# Editing a nanobody against an AsnC family transcriptional regulator

The target is a bacterial AsnC family transcriptional regulator.

Target sequence: MKKTHLKILSILQTDGKASYAEIGKKVGLSTSSVQKAIKEMERENVVKGYKADINLEKLGFDLIALFLIKANGPHIRRIVKSLKKDRSLEFVYEITGEYDIATMGKFRNRKTMNKKIKELLNDRNIESTNTSIVLSIEKEERNLDFLKEQ

Starting nanobody, numbered sequentially rather than by an antibody scheme: QVQLVESGGGLVQAGGSLRLACIASGRTPSLYAMAWFRQAPGKEREFVAAIILSDGTTYYGESVKGRFTISRDNAKNTVYLQMNRLKPEDTAVYFCAAIAVQGFSPRDEENYAFWGQGTQVTVSS

The predicted pose of the binder on its target:
């Protein structure tokens, strides 16, 4: 990966609305060179897309549950397939250790959160769960420093 | 599937005793706390007693403190409510309930995701 491409990505990671000209000024490239670099990274799926960073708390999604899930035997794939379709879940990770899956749901009210808890505990592919409520979000951002080894 | 089944209700004279049991089945290791609530006809459901399954910490409603004792038998997945010195005002349907979220307050009815069918307790004067 070219250093200039990493610099462009660093800007886009925090300002996805930055113009090609603005990026070029910051990284020392022409507008056309920035455009070419970004289009290449889009084609190669390095830049997967552009999305608004939405404050879900302001939309009332302030009940947050962290779920650790232990699968019955060989059924992890079936559980993951079901969880990937659930739009209340922010991520689904297969993990090492006592539990097999970590996932996090955001809900507007206790009724919808309880419905999800019941779904998990009624799923015959699931052996057990450990559910915790998130008391506060201290950090939740995608702003990795991929220029660190410069 | 988590299921809660109550037993031990019935008719008893004032001053008497009853022992309720609630048997949990399904994903019981996922449960954090179990409790008893009660509801008399025409009244709101009332917290009676709760126990944290991992360490045995107990909680009681003010109207039953000193008279009722909640206990657990984790090997049988069962929670008991020993009710002594019963009064006519203890007459109600008694519901078993369970919390599946770590650290949720056991006194708050809204924290209970699982509920039993209830068992009738009638205390005659």
């Amino acid at each position: 990966m070219k250093k200039t491409h990493l610099k462009i990505l660093s800007i886009l990671q925090t300002d996805g609305k930055a113009s090609y000209a603005e990026i070029g000024k910051k990284v020392g490239l022409s507008t056309s060179s920035v455009q070419k670099a970004i289009k290449e990274m889009e084609r190669e799926n390095v830049v997967k897309g552009y999305k608004a960073d939405i404050n879900l708390e302001k939309l009332g999604f302030d009940l947050i549950a962290l779920f650790l899930i232990k699968a019955n035997g060989p059924h992890i794939r079936r559980i993951v397939k079901s969880l990937k379709k659930d739009r209340s879940l922010e991520f689904v990770y297969e993990i090492t250790g006592e539990y097999d899956i970590a996932t996090m749901g955001k809900f507007r009210n206790r009724k919808t959160m309880n419905k999800k808890i019941k779904e998990l505990l009624n799923d015959r592919n699931i052996e057990s769960t450990n559910t915790s409520i998130v008391l506060s979000i201290e950090k939740e951002e995608r702003n990795l420093d991929f220029l660190k080894e410069q | 599937q988590v299921q809660l089944v109550e037993s031990g209700g019935g008719l008893v004279q004032a001053g008497g005793s009853l022992r309720l049991a609630c048997i949990a089945s399904g994903r019981t290791p996922s449960l954090y706390a179990m409790a008893w609530f009660r509801q008399a006809p025409g009244k709101e459901r009332e917290f009676v007693a709760a126990i944290i399954l991992s360490d045995g910490t107990t909680y009681y409603g003010e109207s039953v403190k000193g008279r009722f004792t909640i206990s657990r038998d984790n090997a049988k997945n069962t929670v008991y409510l020993q009710m002594n010195r019963l009064k006519p005002e203890d007459t109600a349907v008694y519901f078993c309930a369970a919390i599946a979220v770590q650290g949720f307050s056991p006194r708050d009815e809204e924290n209970y995701a699982f509920w039993g069918q209830g068992t009738q307790v009638t205390v005659s004067s």

All structures and effects on binding described here are computed, not measured.

## CDR3 and the target's strand and helix

The first variant changes the binder's Val101, in CDR3, to Gln, and computed binding goes down sharply. Valine rests against Thr131 and Ser132 on a target strand, whereas with glutamine the nanobody has no reliable placement. A longer, polar side chain probably fits this spot poorly, and the starting design remains the incumbent.

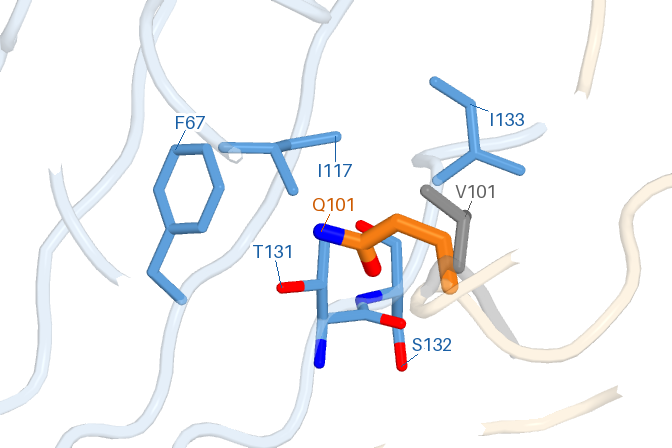
Val101 to Gln, overlaid on the earlier pose, with the old side chain gray, the new one orange and target residues Phe67, Ile117, Thr131, Ser132 and Ile133 blue. In every panel, a dashed line is a polar contact in that particular model; the description keeps to bonds found in a majority of the models.

Changing Tyr112 to His, also in CDR3, leaves predicted affinity about the same. Tyrosine has no consistent contact with the target, and histidine only grazes the target's Asn114, so neither ring seems to contribute much directly. The incumbent keeps its tyrosine.

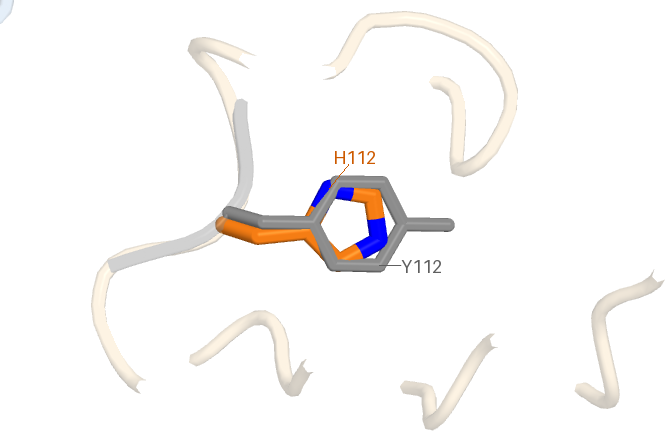
Tyr112 to His, with no target residue near enough to draw.

With Ile99 to Met in CDR3, the nanobody is predicted to bind better. Neither side chain makes steady contact with the target, but the backbone of the binder's Glu110 gains a hydrogen bond to the target's Asn114. The flexible methionine may help indirectly by letting the loop settle differently. This variant becomes the incumbent.

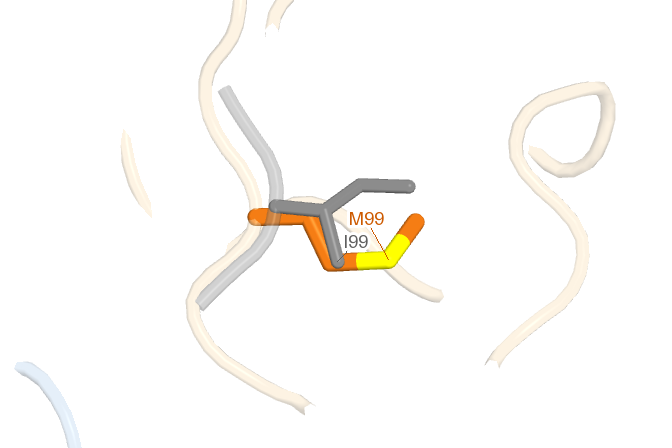
Ile99 to Met, with no target residue within drawing range.

The CDR3 edit Asn111 to Arg is computed to be strongly unfavorable and is dropped. Asparagine hydrogen-bonds to Arg110 on the target's helix, while the variant has no dependable pose. Replacing that partner with another positive charge plausibly causes both repulsion and crowding.

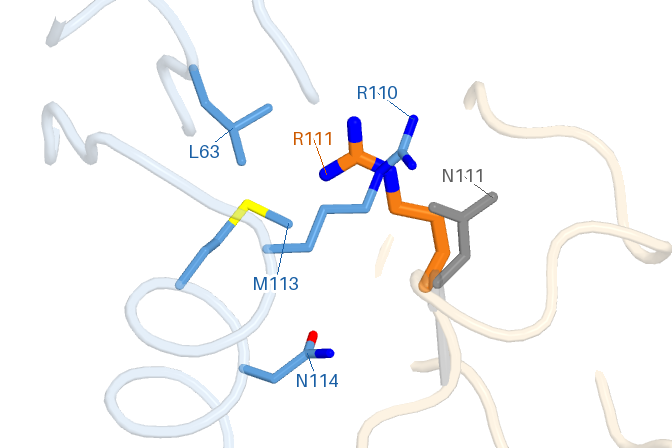
Asn111 to Arg, overlaid on the earlier pose, near target Leu63, Arg110, Met113 and Asn114.

At the same position, Asn111 to Gln gives much lower predicted affinity. Glutamine keeps the amide that bonded to the target's Arg110 and adds only a methylene, yet the complex becomes uncertain. This suggests that reach matters as well as chemistry. Asn111 stays.

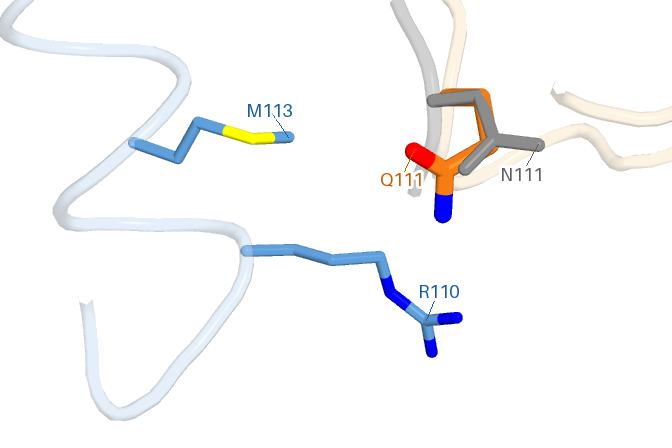
Asn111 to Gln beside target Arg110 and Met113.

## The surface formed by CDR1 and CDR3

The next variant combines Ser30 to Gly in CDR1 with Phe104 to Leu and Asp108 to Phe in CDR3, and it is expected to be a much weaker binder. In the incumbent, Ser30 lies against the target's Leu121 and Thr129 and hydrogen-bonds to the latter's backbone. Phe104 covers the target's Met113 and Ile133, and Asp108 forms a salt bridge with its Arg110. The variant gives up a hydroxyl, an aromatic ring and a charge together, so its lack of a settled pose cannot be assigned to any one edit. None is kept.

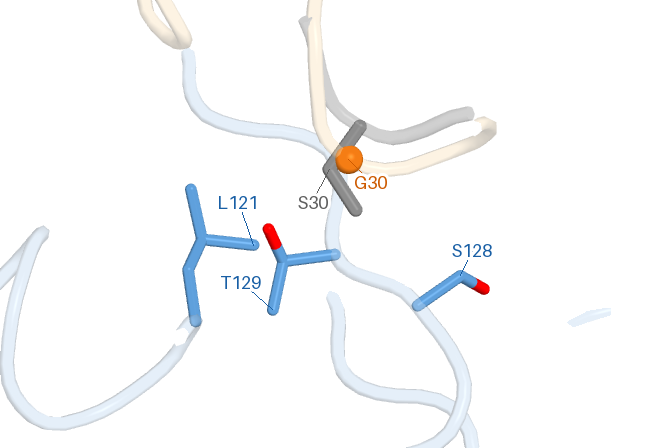
Ser30 to Gly near target Leu121, Ser128 and Thr129.

Computed binding falls steeply for Gln102 to Gly in CDR3, and the incumbent stands. Gln102 leans on the target's Thr131 and pairs with it through a backbone-to-backbone hydrogen bond. Glycine could in principle make that bond, but no convincing complex emerges. Lost side-chain packing or a more mobile loop could be responsible.

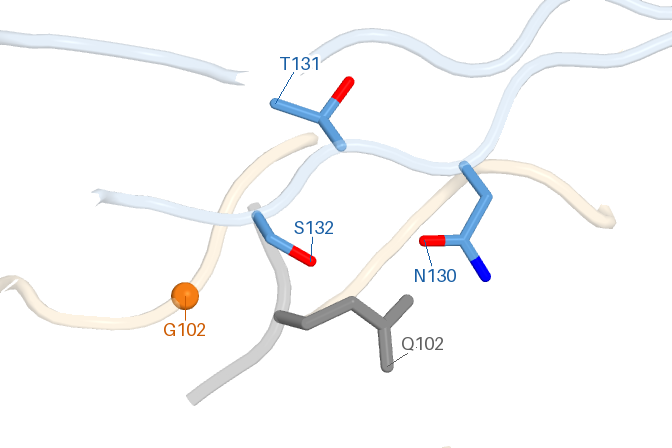
Gln102 to Gly alongside target Asn130, Thr131 and Ser132.

Together, Ser30 to Thr, Phe104 to Glu and Tyr112 to Thr give a nanobody predicted to bind far worse, and all are discarded. The old side chains meet the target at Leu121 and Thr129, at Met113 and Ile133, and faintly at Asn114, respectively; the new ones cannot be placed with confidence. Glutamate would be costly to bury on the hydrophobic patch under Phe104, although this variant does not isolate that effect.

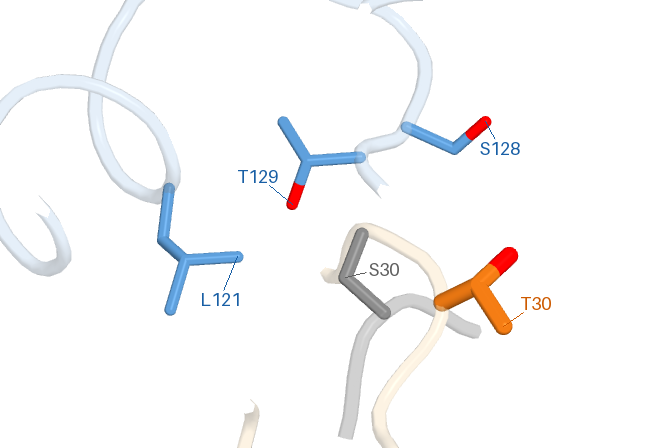
Ser30 to Thr with target Leu121, Ser128 and Thr129.

On its own, Tyr112 to Glu makes predicted affinity much lower and is not kept. The incumbent's tyrosine only brushes the target's Asn114, so contacts do not explain why the pose becomes unreliable. Since histidine was tolerated, a ring may support the loop's shape, or a negative charge may disturb it.

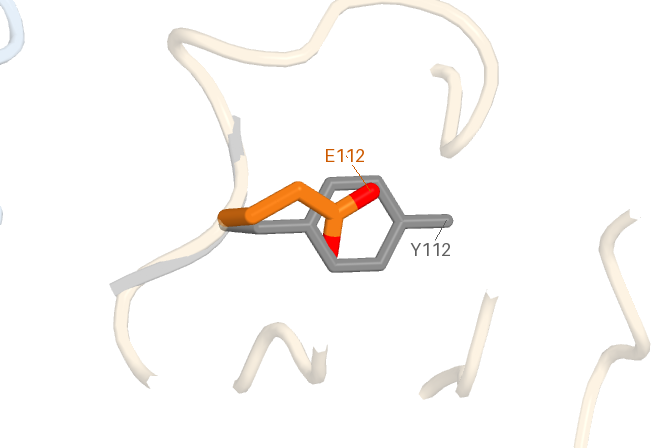
Tyr112 to Glu, with no target residue close enough to show.

The combination of Ser30 to His, Val101 to Ala and Ala113 to Trp is computed to be highly unfavorable. Beforehand, Ser30 bonds to the target's Thr129 backbone and Val101 lightly touches its helix and strand. Ala113, in CDR3, sits against the target's Asn114, with a hydrogen bond from its own backbone to the target's Lys118. Afterwards there is no trustworthy pose. Bulky rings replacing small residues may not fit, but the edits cannot be separated, and the incumbent is unchanged.

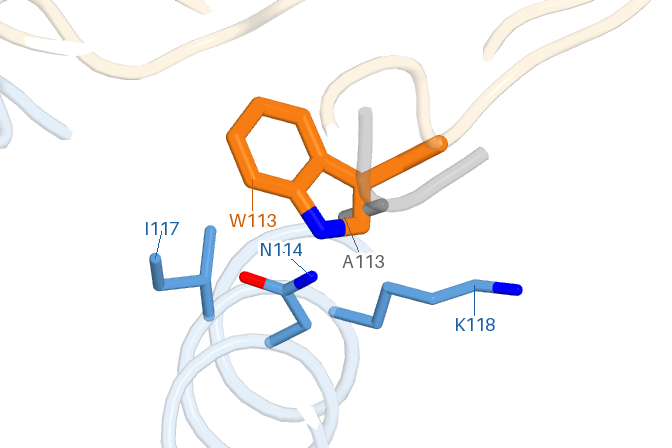
Ala113 to Trp by target Asn114, Ile117 and Lys118.

## Along the target's helix, from Leu121 to Arg110

When Arg27 changes to Asn in CDR1, computed binding goes up. Arginine lies against the target's Leu121 and Glu127 and hydrogen-bonds to the backbone of its Asp123, Arg124 and Ile126. Asparagine retains just the Leu121 contact and the bond to Ile126, so the contacts alone do not explain the gain. Perhaps the shorter side chain costs less to hold in place. Asn27 joins Met99 in the new incumbent.

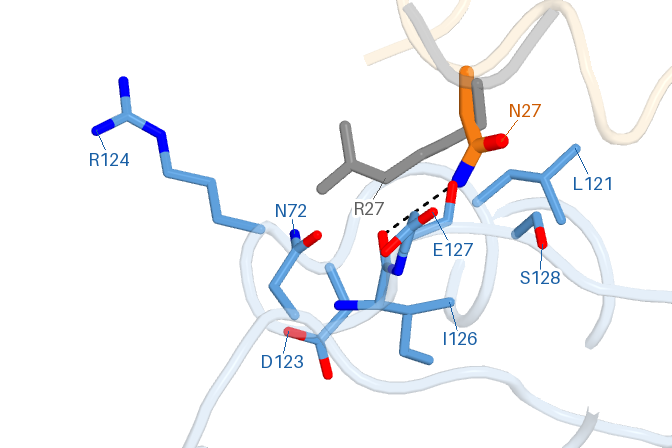
Arg27 to Asn among target residues including Leu121, Asp123, Arg124, Ile126 and Glu127.

Further along CDR1, Leu31 to Glu is expected to make a far weaker binder and is set aside. Leucine just reaches the target's Leu121, and the variant has no well-defined placement. A carboxylate probably suits this nonpolar neighborhood badly, even though the original contact is light.

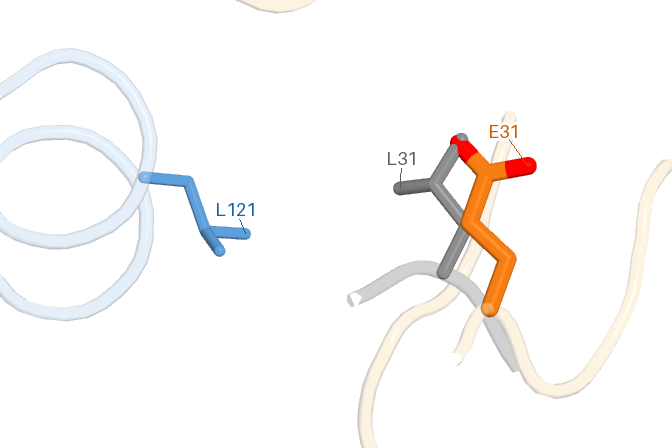
Leu31 to Glu next to target Leu121.

Asn111 to Arg is now tried on the incumbent carrying Asn27, and predicted affinity is far lower. Once more, a hydrogen bond to the target's Arg110 gives way to an uncertain complex. The CDR1 change does not appear to relax this preference, and Asn111 remains.

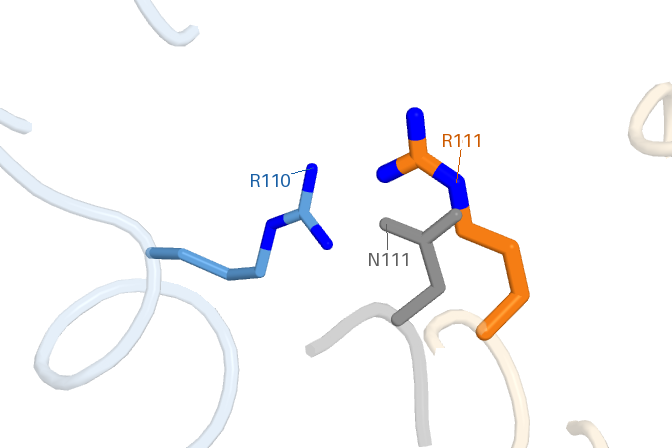
Asn111 to Arg beside target Arg110.

## Where the loops span helix and strand

A variant with Asn27 to Gly in CDR1, plus Ala100 to His and Phe104 to Trp in CDR3, is predicted to bind much worse. Gly27 loses the bond to the target's Ile126 backbone and hardly reaches its Leu121. Where Ala100 skimmed the target's Ile117, Leu121 and Thr131, histidine presses against these and Thr129 and hydrogen-bonds to Thr131. Trp104 keeps the contacts with the target's Met113 and Ile133 and extends to its Arg110. Meanwhile, the backbone of the binder's Glu110 switches its hydrogen bond from the target's Asn114 to Arg110.

Added contacts therefore do not guarantee a better prediction. The larger rings may displace CDR3, or the loss in CDR1 may dominate. None of these edits is carried forward.

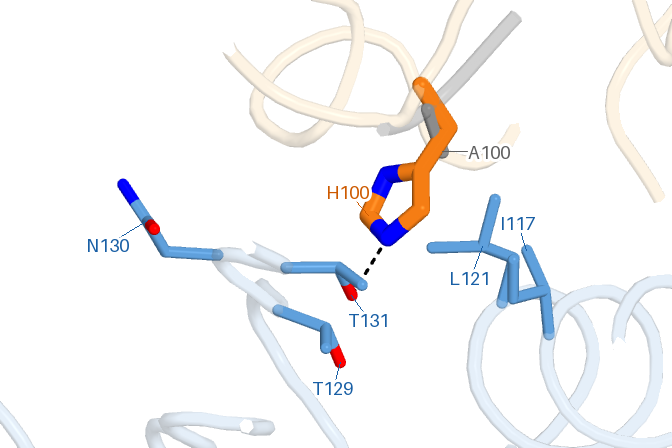
Ala100 to His amid target Ile117, Leu121, Thr129, Asn130 and Thr131.

With Leu31 to Phe, Val101 to Ala and Tyr112 to Phe, predicted affinity is higher. Phe31 rests against the target's Leu121, which leucine only grazed. Ala101 keeps valine's contact with the target's Ile133, and Phe112, like tyrosine, just brushes its Asn114. Elsewhere, the binder's Gln1 gains a hydrogen bond to the target's Asn122, and Gln102 trades packing against the target's Thr131 for hydrogen bonds to its Asn130 and the Thr131 backbone. Fuller hydrophobic contact at Leu121 is a plausible contributor, but the credit belongs to the set, which passes into the new incumbent.

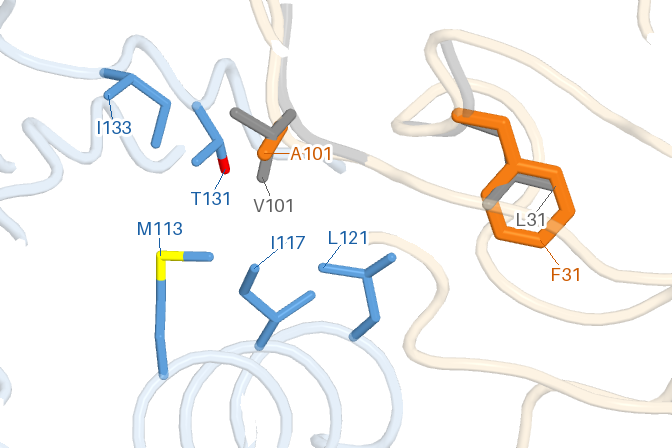
Val101 to Ala and Leu31 to Phe with target Met113, Ile117, Leu121, Thr131 and Ile133.

Making Asn27 to His, Ser30 to Thr and Asn111 to Gln together sends computed binding far down, so the incumbent holds. All the original residues are hydrogen-bond partners: Asn27 for the target's backbone at Ile126 and Glu127, Ser30 for its Thr129, and Asn111 for its Arg110. Their larger replacements yield no reliable pose. Asn111 to Gln was already strongly unfavorable alone and may be enough to explain this result.

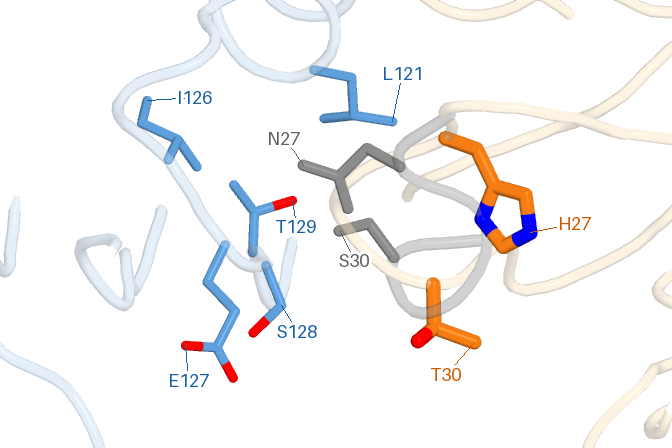
Asn27 to His and Ser30 to Thr, overlaid on the earlier pose, near target Leu121 and Ile126 through Thr129.

The CDR3 edit Ala101 to Gly is computed to be very unfavorable and is not adopted. Alanine sits against the target's Ile133, whereas glycine only skims that residue and Thr131. The binder's Gln102 gains a backbone-to-backbone bond with the target's Ile133 but loses its side-chain bond to the Thr131 backbone. In the framework, Gln1 loses its bond to the target's Asn122, and Val2 its packing against Leu121. Removing a methyl group seems to shift the fit well beyond the edited site.

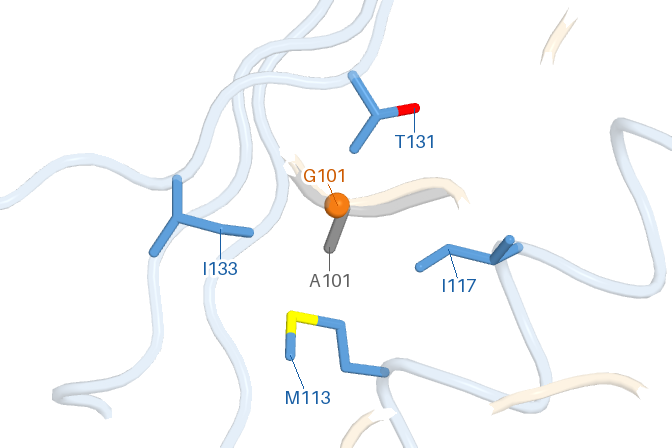
Ala101 to Gly near target Met113, Ile117, Thr131 and Ile133.

## The interface as a whole

The best design carries Arg27 to Asn, Leu31 to Phe, Ile99 to Met, Val101 to Ala and Tyr112 to Phe. It is predicted to bind far better than the starting nanobody, with moderate confidence in the modelled interface.

Final sequence: QVQLVESGGGLVQAGGSLRLACIASGNTPSFYAMAWFRQAPGKEREFVAAIILSDGTTYYGESVKGRFTISRDNAKNTVYLQMNRLKPEDTAVYFCAAMAAQGFSPRDEENFAFWGQGTQVTVSS

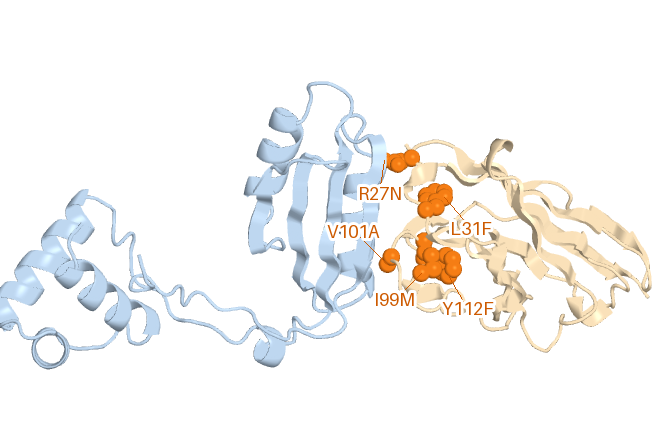
The final complex, with the target pale blue, the binder pale orange and side chains that differ from the start shown as orange spheres.

The predictions favor a binder that covers the target's hydrophobic helix and strand residues and surrounds them with well-placed polar groups. The binder's Val2, Phe31 and Phe114 gather on the target's Leu121, while Ala113 and Phe114 meet its Ile117. Phe104 covers the target's Leu63, Met113 and Ile133. Binder position 101 appears to need a small nonpolar side chain, alanine or valine, rather than glutamine or glycine.

Among polar residues, the predictions favor asparagine over arginine at binder position 27, Gln102 along the target's strand, and Asn111 facing its Arg110. The binder's Ser30 bonds to the target's Thr129, and Asp108 pairs with its Arg110. Keeping those two residues, along with Phe104 and Ala113, is prudent, though they were changed only in combinations. Away from close contact, methionine is favored at binder position 99, and a ring seems to suit position 112.

The edits to avoid, by these predictions, are a longer side chain at binder position 111, glutamate at 31 or 112, and glycine at 101 or 102.